The target was a DUF86 domain-containing protein from Alicyclobacillaceae, possibly a single domain of it: MFITDQHRTQIRRFLEVMEGQSQILCTIKEHTPDEFQTQPVLQAAAERALHIALECLTDIGNIIIDALVMRDAASYEDIFLILTEEGVFEKEFAEHFVKAVRFRKTLVHDYLDLTHEHVFRVVQEHAEDFATVKTSIAKYVQLT

The starting binder was a nanobody (VHH), numbered here sequentially rather than by an antibody scheme: EVQLVESGGGLVQAGGSLRLSCVASGITLENGVLAWYRQPPGNERDWVATILDSLTDYADSVKGRFTVSRDNAKNTLYLQMNSLEPEDTATYYCWDLKFNIWGQGTLVTVSS

Computed backbone of the complex, before any changes:
């Protein structure tokens, strides 16, 4: 039970995609609420970037859980919680970031309740957190 | 290295047309969020238009007169400017959202 170089190669690819989405979110964060509310292209970009970044986290989590034969995840949120139990993320960071992980359900499943104000709030609160997620995962799987 | 290079600016009479180009190198414009901004002499930089795939947005001052588009094969962003007015006089910049980078600008002067 260990992380192989093949696993690291796959994880690196997902982390590169996640970093690209983080850059997009951080740039969107620099806009005012009024700019975001009046520009549908920015709104679409934020939703797409959040969705892709969270999916990358999920895919990486599944690789790690499978490779190390961890407990079965009950949900997308549980994938993040398993990684936190394993020590991939610091507890205080995980308690903060789980709110972004939970937002995936709203973004994908409960999209009728989705507002652009809520999307922008998630961007403001979590855009920079994906860099921490990347660093934590890279350290855990020894990508240097 | 990532670069954006604008071209196509110049002097044009009111009512005329120009097409601006922004060629990207070091990045692929396909699936990117790209925008045009302009800075009138002595003023702040103003948003003009944004494009993501087929989705476009325009500032109210240019709606119906300007069209943003992209040619992915040429890795080039365009701004077609019609019915130009003296108020359109500015240095025009392209901008990439992901890398938050600007081109060096191309000057458009609209004479009355």

The site was mostly helical, with one stretch of the target running from G20 to E30, another from P40 to R48, and loop residues H31 and Q39 between them. The binder's CDR3 lay along the first stretch, while CDR2 covered the second, with help from CDR1 and the framework. All structures and binding outcomes described here were computed, and none was measured. The starting nanobody served as the first baseline.

The first trial, L97T in CDR3, was predicted to destabilize the complex severely. Leucine had rested against target I24, T27 and I28, and its backbone had hydrogen-bonded to T27. With threonine, no reliable binding arrangement emerged, so no new contacts could be assigned. A shorter, more polar side chain probably could not cover this largely hydrophobic patch.

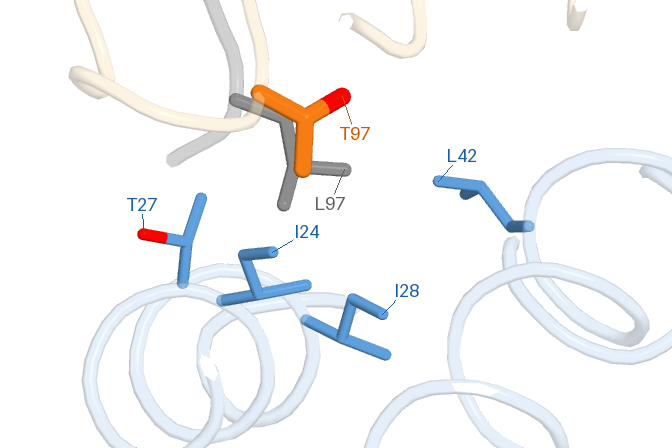
L97T beside target I24, T27, I28 and L42, with the old side chain in gray, the new one in orange and target residues in blue. Only one of the repeated predictions is pictured each time, with dashes for its possible hydrogen bonds; a bond that most other predictions lack is treated as absent in the text.

With D57E in CDR2, computed binding went down. Aspartate had touched target P40 and V41 and hydrogen-bonded to the V41 backbone. Glutamate still touched both but lost the bond, and new contacts from binder V33 to target A45 and binder L52 to target R48 did not compensate. The longer acid may have left a charge near a nonpolar surface without a partner.

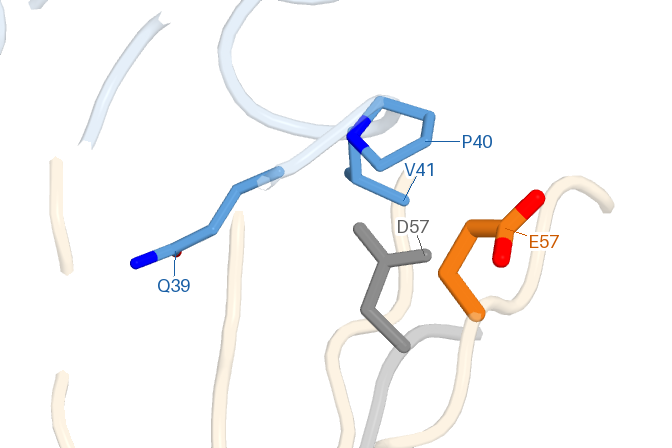
D57E with target Q39, P40 and V41.

T56W, next door in CDR2, was predicted to weaken binding. Threonine had only grazed target V41, and the much larger tryptophan did no more. Binder K98 picked up target Q23, but binder D57 lost its hydrogen bond to the V41 backbone, suggesting that the ring disturbed its neighbor without finding useful surface of its own.

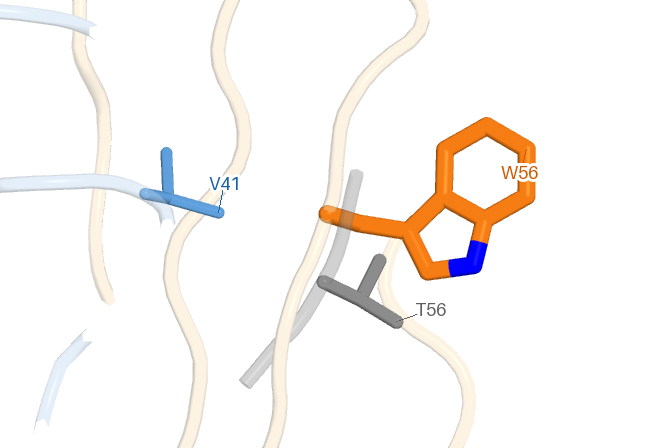
T56W near target V41.

D57L was predicted to stabilize the complex and became the baseline. Leucine kept the contact with target P40 but gave up V41 and the hydrogen bond. Elsewhere, binder V33 met target A45, framework Y37 hydrogen-bonded to target Q39, and framework W47 settled against P40, while the backbone of binder N31 lost its bond to target R48. Since glutamate and leucine both forfeited the V41 bond with opposite results, the gain plausibly came from putting a nonpolar group beside the proline and letting the interface resettle.

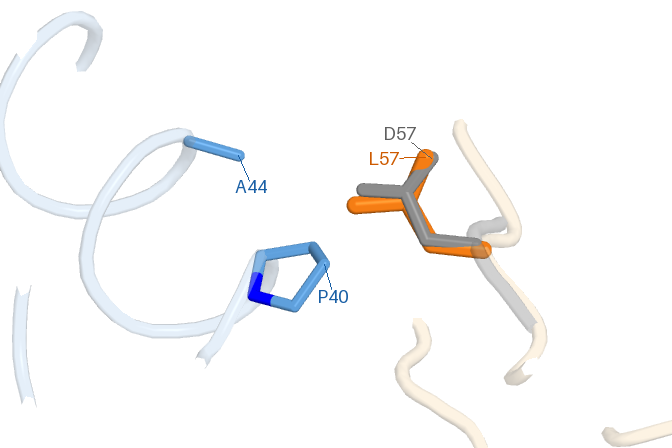
D57L with target P40 and A44, the old binder laid onto the new pose.

Computed binding fell sharply with L52F in CDR2. In the new baseline, leucine had spanned target A44, A45 and R48, whereas phenylalanine reached only A45 and R48. Alanines leave a helix surface close to its backbone, and a rigid ring may have fitted there less snugly than a branched aliphatic chain.

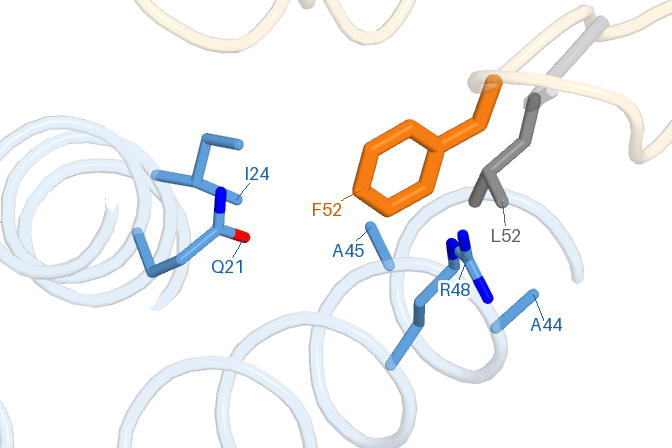
L52F among target Q21, I24, A44, A45 and R48.

The neighboring CDR2 substitution D53Y was predicted to destabilize the complex. Aspartate had lain against target R48 and formed a salt bridge with it. Tyrosine stayed against the arginine and also reached the target's I52, but the extra surface apparently did not repay the loss of the charge pair.

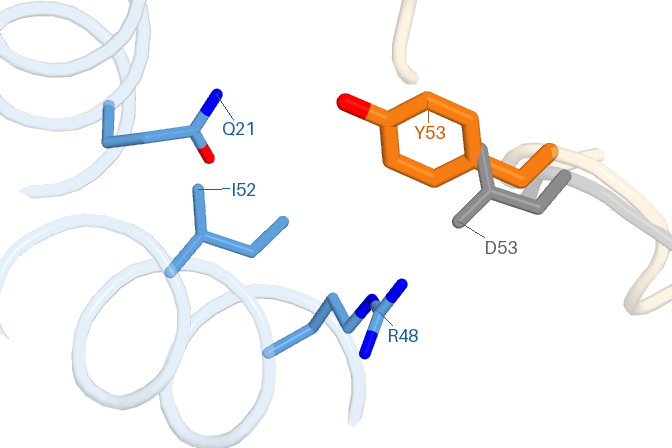
D53Y with target Q21, R48 and I52.

K98A in CDR3 lowered computed binding. Lysine had stretched across target G20, Q23 and I24, and alanine retained only I24. No salt bridge was involved, so the lysine's value probably lay in its long hydrocarbon stem, which could lie across the opening that a glycine leaves on a helix.

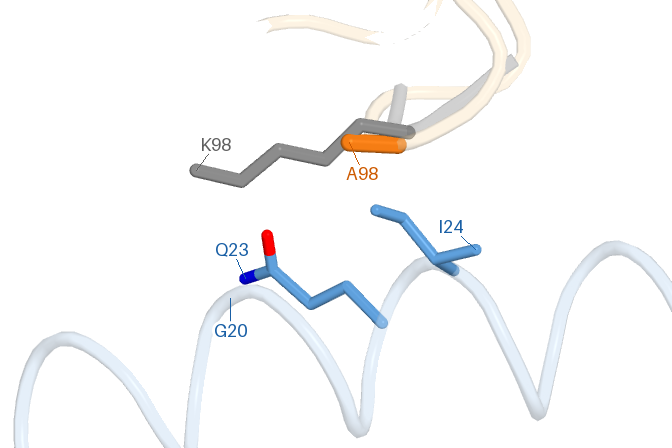
K98A facing target G20, Q23 and I24.

T50D, in CDR2, was predicted to weaken binding greatly. Threonine had sat against target V41, and the aspartate variant could not be placed on the target with confidence. The two side chains are similar in size, so the likely problem was forcing a carboxylate out of water and against a valine.

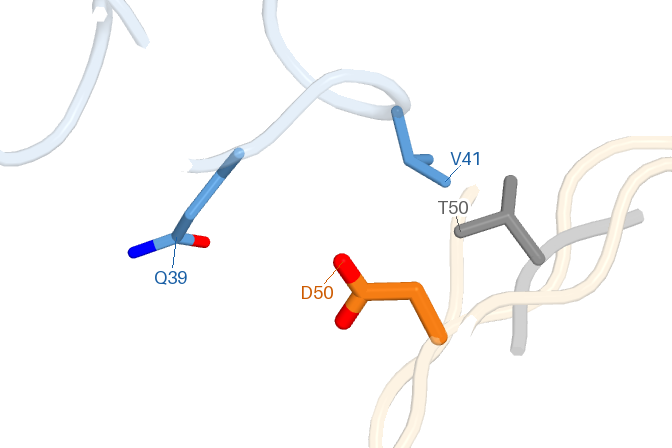
T50D near target Q39 and V41.

L52I left computed binding essentially unchanged, and the baseline kept its leucine. Isoleucine covered the same target residues, A44, A45 and R48, although binder D53 lost its close packing against R48 while retaining the salt bridge. Set beside the phenylalanine result, this suggested that aliphatic character and size mattered more than where the chain branched.

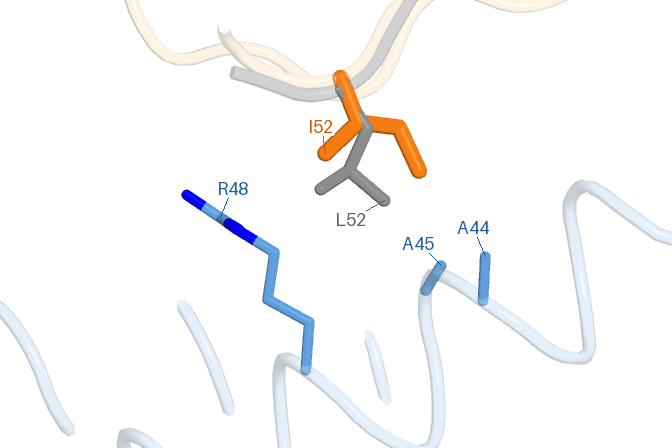
L52I against target A44, A45 and R48.

For T50Y, computed binding went down. Tyrosine kept threonine's contact with target V41 and added A44, but binder V33 came away from target A45 and binder D53 packed less closely on R48. The ring seemed to gain its own contact at its neighbors' expense.

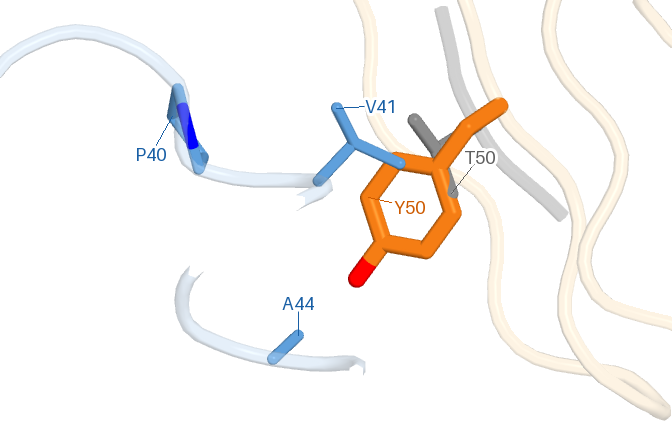
T50Y with target P40, V41 and A44.

V33I in CDR1 was predicted to strengthen binding, and it was carried forward with D57L as the new baseline. Valine had touched only target A45, while isoleucine kept that contact and extended to target I24. One extra methylene thus let the residue span both helical stretches, probably filling a small hydrophobic gap without crowding its surroundings.

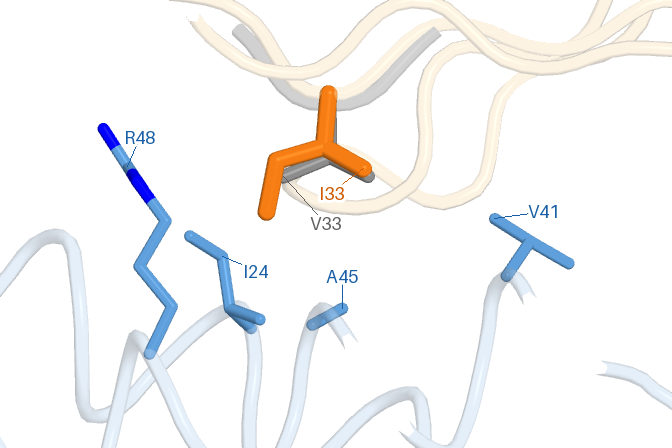
V33I among target I24, V41, A45 and R48.

Against that baseline, T50L was predicted to destabilize the complex substantially. Like threonine, leucine touched target V41, but binder L52 lost target A44 and binder L57 lost target P40. A hydrophobic side chain was evidently not enough here, and the added bulk may have propped CDR2 away from the helix.

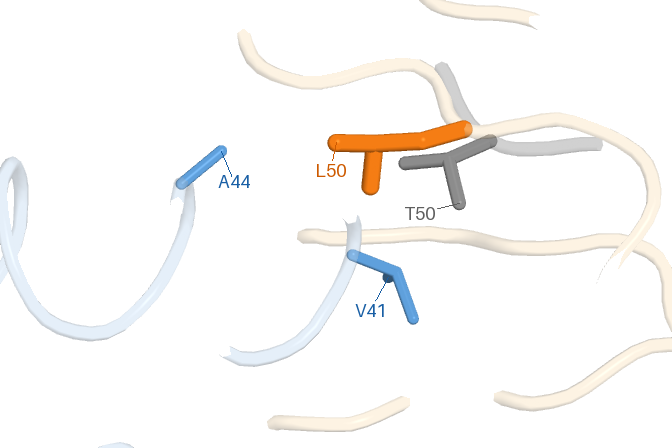
T50L beside target V41 and A44.

L97F brought a steep drop in computed binding. Where leucine had fitted against target I24, T27 and I28 and made its backbone hydrogen bond, phenylalanine gave no trustworthy pose. With both a smaller polar residue and a larger aromatic one faring so poorly, this patch appeared to select for shape as well as hydrophobicity.

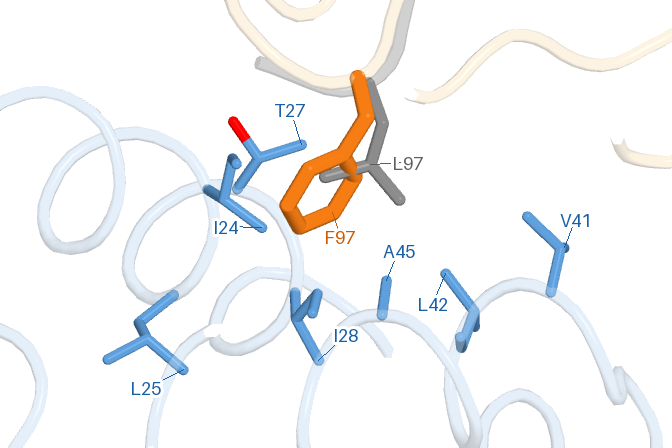
L97F laid onto the earlier design's pose, with target residues including I24, T27, I28 and L42.

D53W was predicted to weaken binding markedly. Tryptophan lay against target R48 in place of aspartate's salt bridge, and binder L52 lost its own contact with that arginine. Aromatic rings can pair favorably with arginine, but here, as with tyrosine, that seemed a poor exchange for an opposite charge.

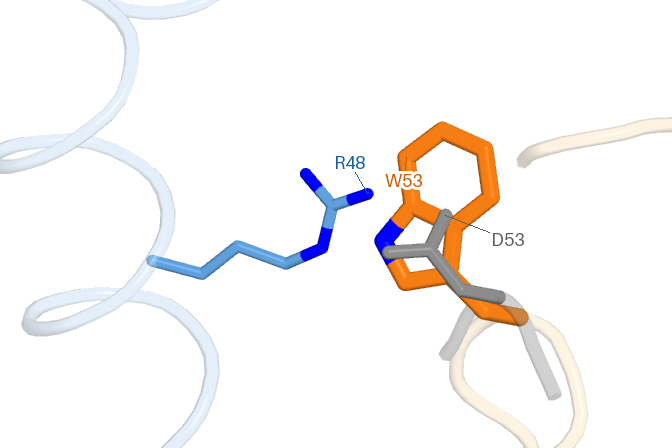
D53W next to target R48.

Computed binding declined with T50M. Methionine preserved the contact with target V41, but binder L52 slipped off target A45 and binder L57 off target P40. Even a flexible chain therefore cost neighboring contacts, as tyrosine and leucine had, which pointed to limited room. The contacts did not explain why leucine fared worst of the three.

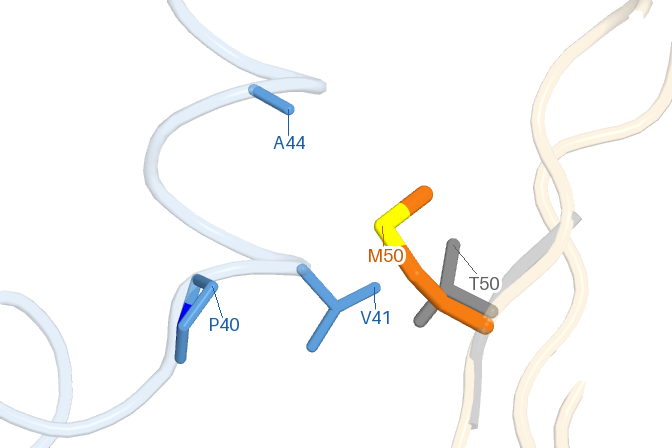
T50M with target P40, V41 and A44.

D53N was predicted to destabilize the complex strongly. Asparagine made only glancing contact with target R48, and the salt bridge was gone. Because it is nearly the same shape as aspartate but neutral, this was the clearest sign that the position depended on charge.

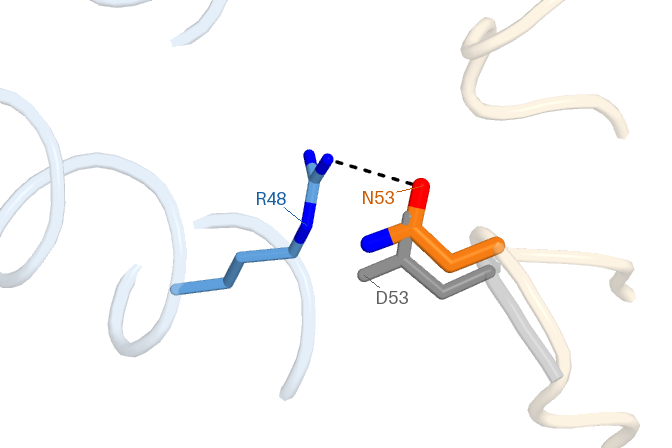
D53N near target R48.

The best design overall was V33I/D57L, predicted to bind far more strongly than the starting nanobody and with a confidently modelled interface: EVQLVESGGGLVQAGGSLRLSCVASGITLENGILAWYRQPPGNERDWVATILDSLTLYADSVKGRFTVSRDNAKNTLYLQMNSLEPEDTATYYCWDLKFNIWGQGTLVTVSS

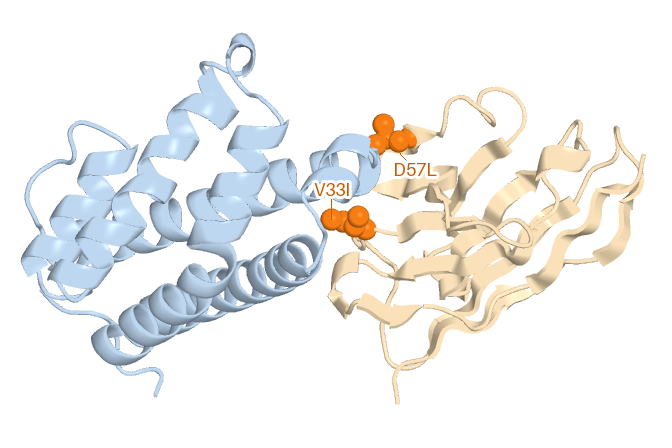
The final complex, with the target in pale blue, the binder in pale orange and the side chains changed by V33I/D57L as orange spheres.

For this target, the predictions favored closely fitted aliphatic side chains alongside a well-placed acid. On the binder, that meant leucine at 97 against target I24, T27 and I28, isoleucine at 33 linking target I24 and A45, leucine or isoleucine at 52 over target A44, A45 and R48, and leucine rather than an acid at 57 beside target P40. Position 50 did best with small, uncharged threonine against target V41, position 53 with aspartate paired to target R48, and position 98 with lysine's long reach across target G20, Q23 and I24. Binder Y37, W47, W95 and N100 completed the modelled interface, including hydrogen bonds from Y37 to target Q39 and from N100 to target E30, but were never varied. The changes to avoid, by the same predictions, were added bulk or an acid at 50, loss of the charge at 53, shortening at 97 or 98, and aromatic rings, which lowered computed binding at every position where they were tried.